The starting design is a nanobody that sits with all three CDR loops and part of its framework against a Burkholderia lipoprotein.

Target sequence: MRIPVFCLMLFVSMSARAGSACDGLLGDYAPAAGKPATLRVEKVGGKIVLRGRDAGQWSAETAPTQEAELETDGPDKAPPGACVLEVPGGELIKMPIGSPYQVTSITGNSFTTKHSTTGVLLRRVQGFQVDGIELYRVARRGDSPSAAAR

Starting nanobody: QVQLQESGGGLEQAGDSLRLSCAASGLTGRYVAIGWFRQAPGKEREFVAYIIISTGSAYYTNSVKGRFTISRDNAKNTVYLQMNSLKPEDTAVYYCARFNLNPFSRQENIPFYWGQGTQVTVSS

This is the structural model for those sequences.
Amino acid sequence: MRIPVFCLMLFVSMSARAGSACDGLLGDYAPAAGKPATLRVEKVGGKIVLRGRDAGQWSAETAPTQEAELETDGPDKAPPGACVLEVPGGELIKMPIGSPYQVTSITGNSFTTKHSTTGVLLRRVQGFQVDGIELYRVARRGDSPSAAAR
Amino acid sequence: QVQLQESGGGLEQAGDSLRLSCAASGLTGRYVAIGWFRQAPGKEREFVAYIIISTGSAYYTNSVKGRFTISRDNAKNTVYLQMNSLKPEDTAVYYCARFNLNPFSRQENIPFYWGQGTQVTVSS
Repeated sequence: MRIPVFCLMLFVSMSARAGSACDGLLGDYAPAAGKPATLRVEKVGGKIVLRGRDAGQWSAETAPTQEAELETDGPDKAPPGACVLEVPGGELIKMPIGSPYQVTSITGNSFTTKHSTTGVLLRRVQGFQVDGIELYRVARRGDSPSAAAR
Repeated sequence: QVQLQESGGGLEQAGDSLRLSCAASGLTGRYVAIGWFRQAPGKEREFVAYIIISTGSAYYTNSVKGRFTISRDNAKNTVYLQMNSLKPEDTAVYYCARFNLNPFSRQENIPFYWGQGTQVTVSS
């Protein structure tokens, strides 16, 4: 009786893509506690993509993302487990709760340090102002179409 | 250490062109930016333009858009402000600044480094 030798699927595994620090961003998010989710972060074909929600419906179209390379030493070193996902118009950032982050006014040549309360920041990098809002993770129990009707 | 040196200021006539240079160190990093700011007599310092060194993405205040171009030469560690179609309203001391848009940067590490300024005077 021969032992099956085909259980080893080295380079043929299309799911061999290693998990990234940005896998911790997968899920649904609201811009405020207790609000319905308006942003979905999901993997499609091994790539992290975004969906928005409009009029109660998740968009059929997805927005592309790119994981940023982070500084590993020096004064700009990212905290352990942090991740930056480049998105259209800005960045989606995972960081430890309590982590400091900067809000920068270019036109005011100033900055303000805030401390993360949710660990997830949607930061807009637009021209004269670099600011952000913290996002709140929402459980995905709304995968039942009839849940909202009850 | 971050070091910044502006050059290229001078006296010009309206309609002329002038190129300012900012020779800088410390330009490594995904979020490092060089900006130009200006201060006219009796006015607050105002933003003119900035460039993200890693990507070359550039941003301009409305009053200079279409007339001024910010650019980089990474081999020379230099950022340029090409000022075309100069107006008397462009008369100011021009400062370059290096700043860091990294969300994890600590405030106590001085997020803005300033040059000493170069005078641009535009006569009518």

All structures and outcomes here are computed; none comes from an experiment. Numbering runs sequentially along each chain, not by an antibody scheme.

In CDR1, Arg30 forms a salt bridge with target Glu86, and Tyr31 hydrogen-bonds to target Glu91. In CDR3, Phe104 nestles among the target's hydrophobic Val84, Ile93 and Met95. This design is our current lead, and every replacement is made in the nanobody.

Problem: What happens if we change serine 54 to arginine in CDR2 and glutamate 108 to lysine in CDR3?

Solution: The mutant is predicted to bind better and becomes the current lead. Neither original residue has a steady contact. Arg54 now pairs with target Glu86, while Lys108 grazes target Phe111. Added positive charge plausibly suits this acidic site, but neither replacement can be credited alone.

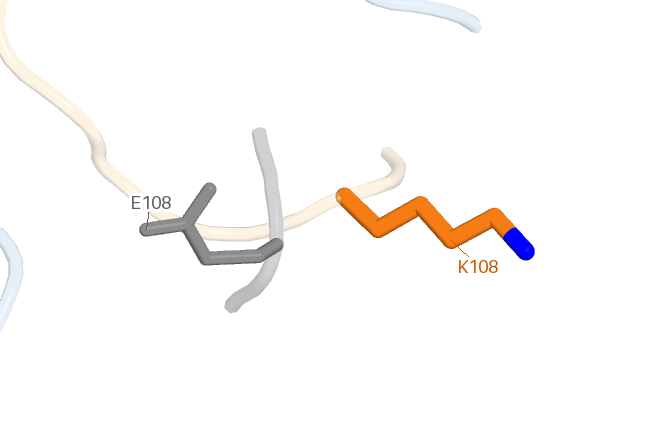
Glutamate 108 to lysine, old side chain gray and new orange, with no target residue (blue in other close-ups) near enough to draw. Dashes in these pictures mark polar contacts in a single prediction; the description keeps to bonds found in a majority of the models.

Problem: What about tyrosine 31 to asparagine in CDR1 with phenylalanine 112 to leucine in CDR3?

Solution: The pair is predicted to be severely damaging. In the lead, Tyr31 bonds to target Glu91 and Phe112 rests on target Asn109. The mutant cannot be placed reliably, so we cannot say what the smaller side chains do.

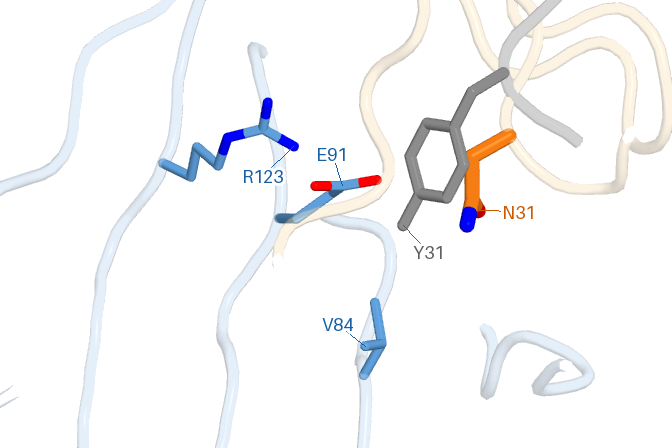
Tyrosine 31 to asparagine, with target Val84, Glu91 and Arg123.

Problem: How does CDR3 take lysine 108 to arginine and asparagine 109 to glycine?

Solution: The predicted effect is negative. Position 108 loses its faint touch on target Phe111, and Gly109 brushes less of the target than asparagine does. Such marginal contacts explain little, though glycine may loosen the loop.

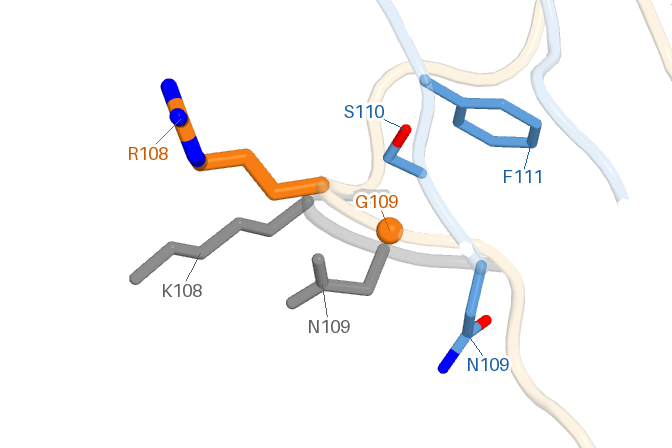
Lysine 108 to arginine and asparagine 109 to glycine, with target Asn109, Ser110 and Phe111.

Problem: What if we reverse a CDR1 charge, arginine 30 to aspartate?

Solution: This is computed to be unfavorable. Salt bridges to target Glu86 and Glu91 vanish. Aspartate bonds to the target backbone, but lies close to the target's Glu69 and Glu86 side chains, which probably repel it.

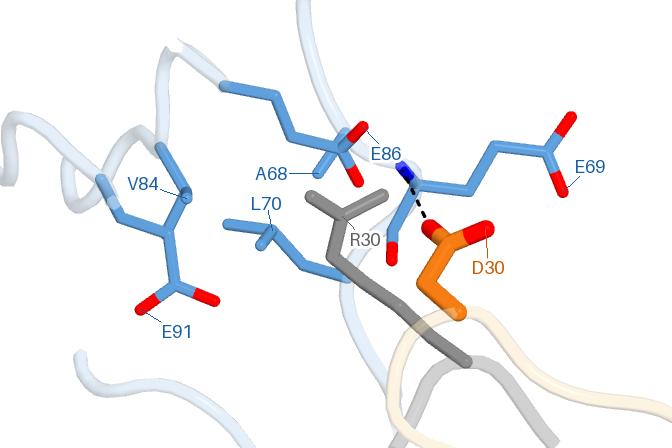
Arginine 30 to aspartate, with target Glu69, Glu86 and Glu91.

Problem: And arginine 30 to serine?

Solution: Serine is also expected to hurt. It bonds to the backbone of target Glu69 but gives up arginine's packing and salt bridges. Since serine is neutral, lost contact seems costly even without repulsion.

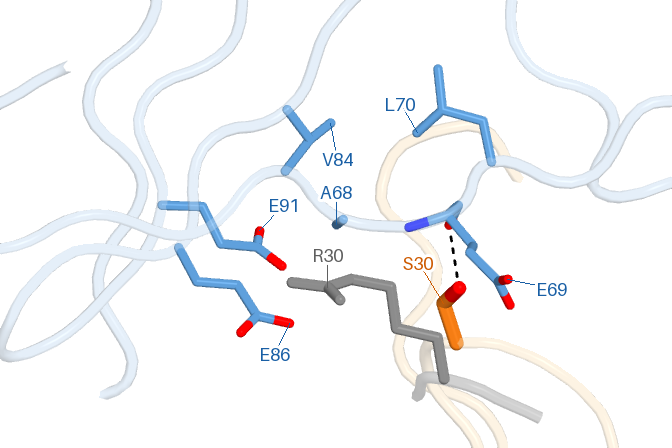
Arginine 30 to serine, with target Glu69, Glu86 and Glu91.

Problem: What follows from arginine 106 to tryptophan and isoleucine 110 to leucine in CDR3?

Solution: This mutant is predicted to bind worse. Position 106 trades hydrogen bonds to the target backbone at Pro75 and Lys77 for contact with target Pro100. Ile110 lies against target Thr104, Asn109, Ser110 and Phe111, whereas leucine only skims the last. Either loss could be responsible.

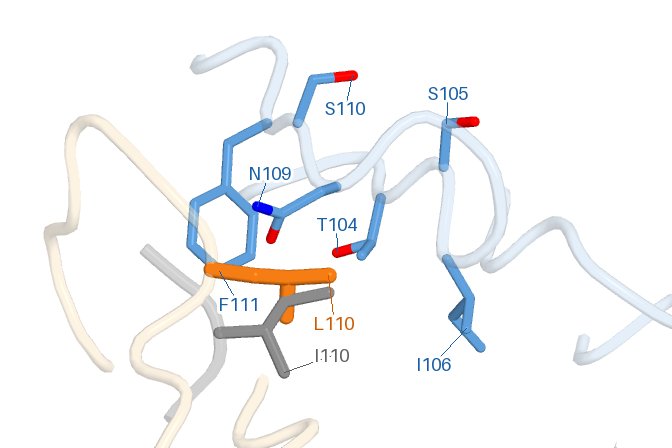
Isoleucine 110 to leucine, with target Thr104, Asn109, Ser110 and Phe111.

Problem: How does tyrosine 31 to arginine fare?

Solution: It is predicted to be advantageous and joins the current lead. Where tyrosine hydrogen-bonds to target Glu91, arginine forms salt bridges with both that residue and target Glu86, apparently a better match for the paired acids. The pose shifts, and binder Arg30 moves from target Glu86 to Glu69.

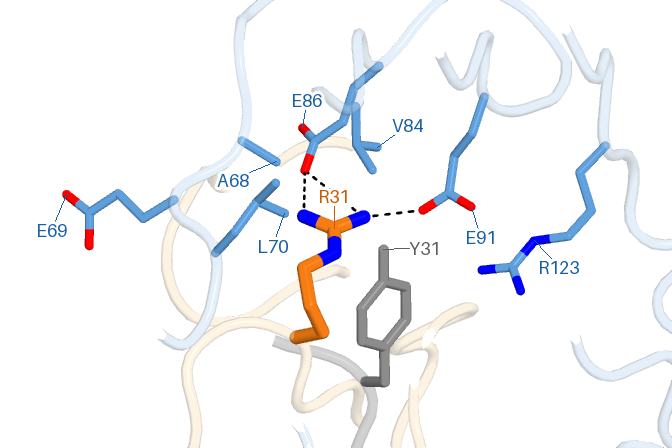
Tyrosine 31 to arginine, with target Ala68, Glu86 and Glu91.

Problem: What do arginine 31 to tyrosine and alanine 33 to valine do in CDR1?

Solution: Together they are computed to be unfavorable. Position 31 loses its salt bridges, and binder Arg30 returns to target Glu86. Neither residue at 33 steadily touches the target. Given the previous mutant, losing Arg31 is the likelier cause.

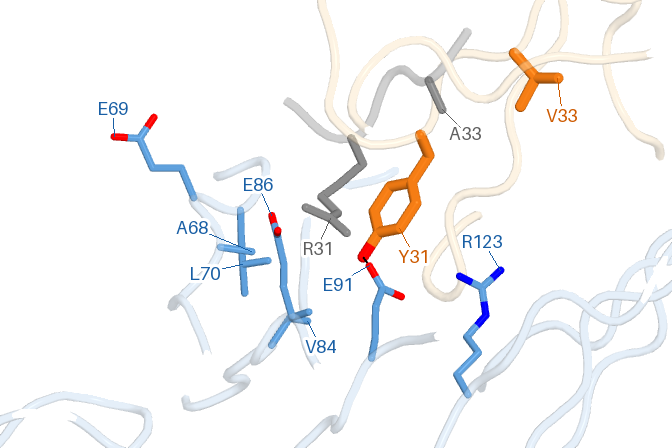
Arginine 31 to tyrosine and alanine 33 to valine, with target Glu69, Glu86 and Glu91.

Problem: What comes of adding a methyl group in CDR3, serine 105 to threonine?

Solution: The replacement is expected to hurt. Threonine keeps the hydrogen bonds to target Asp76 and Gln102 and adds packing against that aspartate, so the contacts do not explain the result.

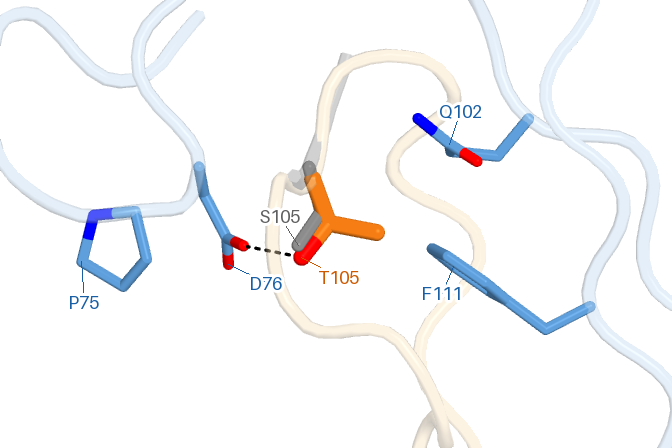
Serine 105 to threonine, with target Asp76 and Gln102.

Problem: What about proline 111 to lysine, also in CDR3?

Solution: The predicted effect is positive, and the current lead takes on Lys111. Neither residue holds a target contact, but framework Phe47 gains a backbone hydrogen bond with target Gly127, while binder Pro103 loses one with target Gln102. Removing proline may let the loop settle differently.

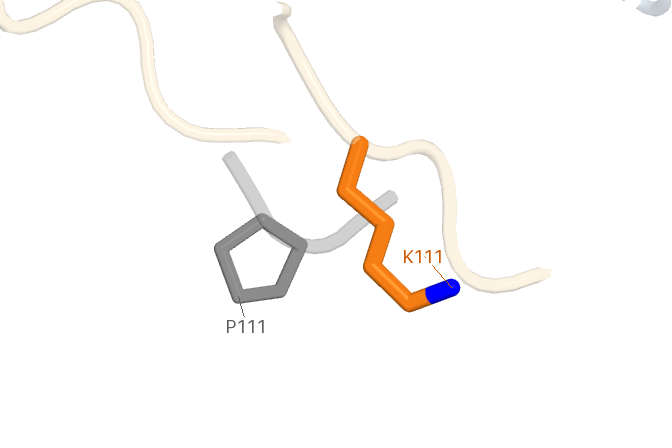
Proline 111 to lysine, the old binder overlaid on the new pose, with no target residue near enough to draw.

Problem: What if we combine tyrosine 50 to threonine in CDR2 with isoleucine 110 to leucine?

Solution: The mutant is predicted to bind far worse. Position 50 moves from target Val125 to Gly127, and position 110 from target Val130 to Gln102 and Phe111. The pose shifts, breaking binder Arg30's bridge to target Glu69. The valine contacts may anchor the nanobody, though their contributions cannot be separated.

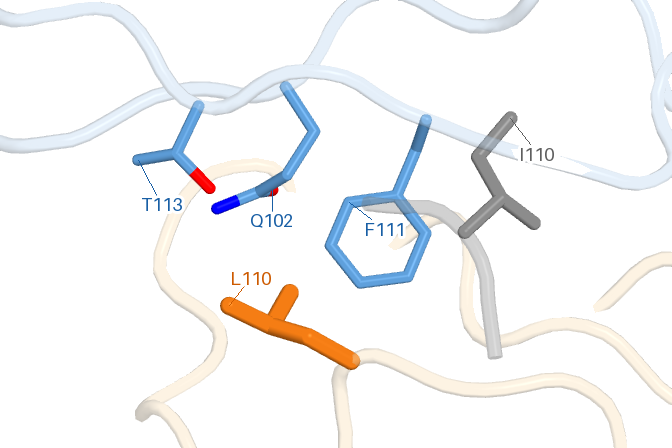
Isoleucine 110 to leucine, the old binder overlaid on the new pose, with target Gln102, Phe111 and Thr113.

Problem: How does the current lead take arginine 30 to glutamine?

Solution: This is predicted to be tolerated, with little change, and the lead keeps arginine. Glutamine loses the salt bridges to target Glu69 and Glu71 but preserves the packing along that stretch and a backbone hydrogen bond. In this pose, reach may matter more than charge.

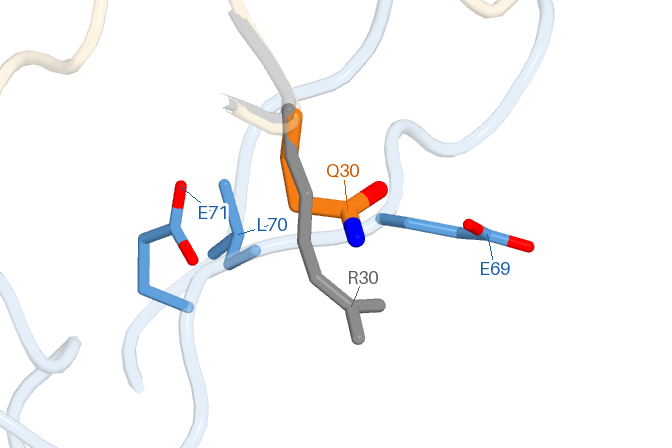
Arginine 30 to glutamine, with target Glu69, Leu70 and Glu71.

Problem: What results from arginine 54 to tyrosine with serine 105 to asparagine?

Solution: The combination is predicted to be damaging. Tyrosine leans on target Glu69 but cannot reproduce arginine's salt bridge there. Position 105 only grazes target Asp76 either way, making the lost charge a plausible but unproven cause.

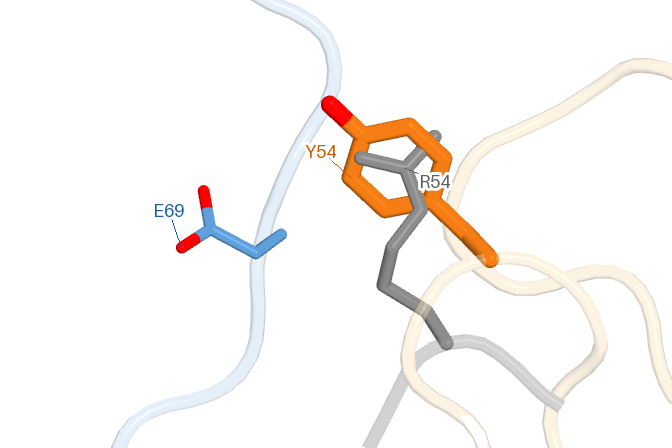
Arginine 54 to tyrosine, with target Glu69.

Problem: And serine 57 to leucine in CDR2?

Solution: The predicted effect is strongly negative. Serine hydrogen-bonds to target Glu86; leucine scarcely touches it, and the pose shifts. A bulky, nonpolar side chain probably makes a poor neighbor for this carboxylate.

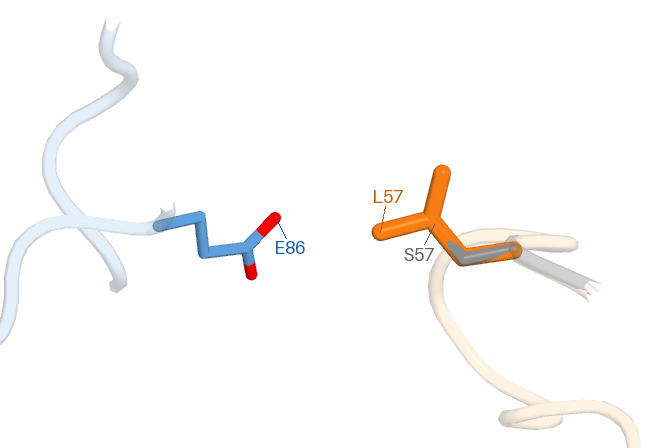
Serine 57 to leucine, the old binder overlaid on the new pose, with target Glu86.

Problem: What happens with tyrosine 59 to glutamine in CDR2 and lysine 108 to isoleucine?

Solution: The pair is expected to help and enters the current lead. Tyrosine bonds to the target backbone at Gly90, whereas glutamine's amide also reaches it at Val87 and Gly89. Position 108 exchanges a backbone hydrogen bond to target Gln102 for packing against target Pro100 and Gln102. Either replacement could supply the gain.

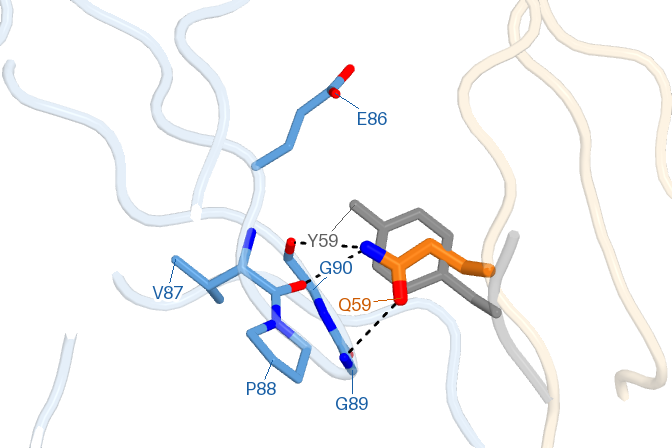
Tyrosine 59 to glutamine, with target Val87, Gly89 and Gly90.

Problem: What does phenylalanine 112 to leucine do by itself?

Solution: It is computed to be highly unfavorable. The ring lies against target Ile106 and Val130, while leucine leaves both and merely brushes target Gly108. This hydrophobic patch seems to need the broader side chain.

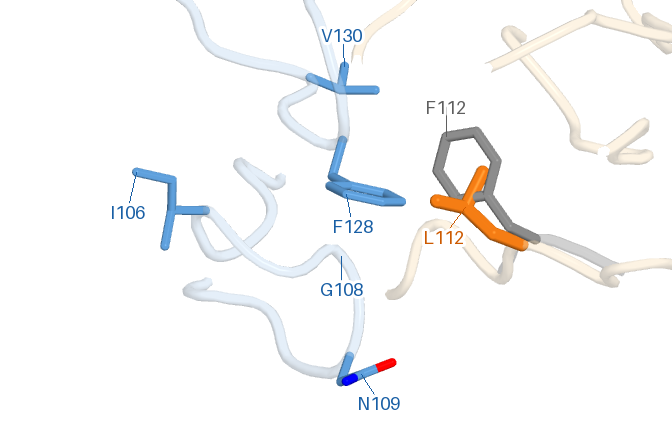
Phenylalanine 112 to leucine, with target Ile106, Gly108 and Val130.

The best design carries Arg31, Arg54, Gln59, Ile108 and Lys111, and is predicted to bind far better than the start, with a confidently modelled interface.

Final nanobody: QVQLQESGGGLEQAGDSLRLSCAASGLTGRRVAIGWFRQAPGKEREFVAYIIIRTGSAQYTNSVKGRFTISRDNAKNTVYLQMNSLKPEDTAVYYCARFNLNPFSRQINIKFYWGQGTQVTVSS

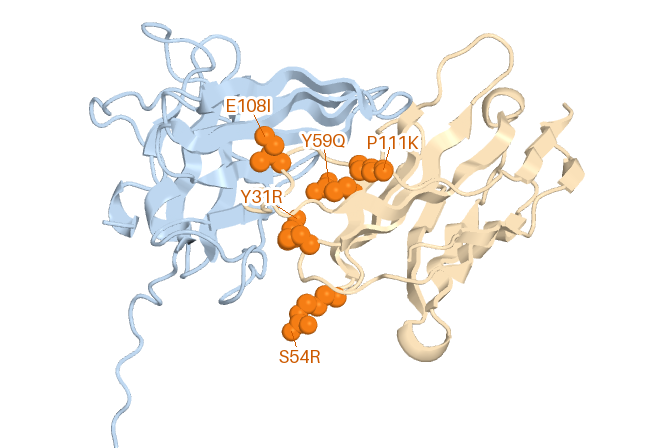
The final complex, target pale blue and binder pale orange, with side chains that differ from the start as orange spheres.

What, then, does this target want? The predictions favor arginines at binder positions 31 and 54, facing target Glu86, Glu91 and Glu69, with a long polar side chain at 30 and a small hydrogen-bonding one at 57. They favor Gln59 against the target backbone together with Ile108, and lysine over proline at 111. Hydrophobic contact comes from binder Phe104, never varied here, and from Tyr50, Ile110 and Phe112 over target Val125, Val130 and Ile106.

In the binder, the predictions discourage aspartate or serine at 30, leucine at 57 or 112, threonine at 105, and pairing threonine at 50 with leucine at 110.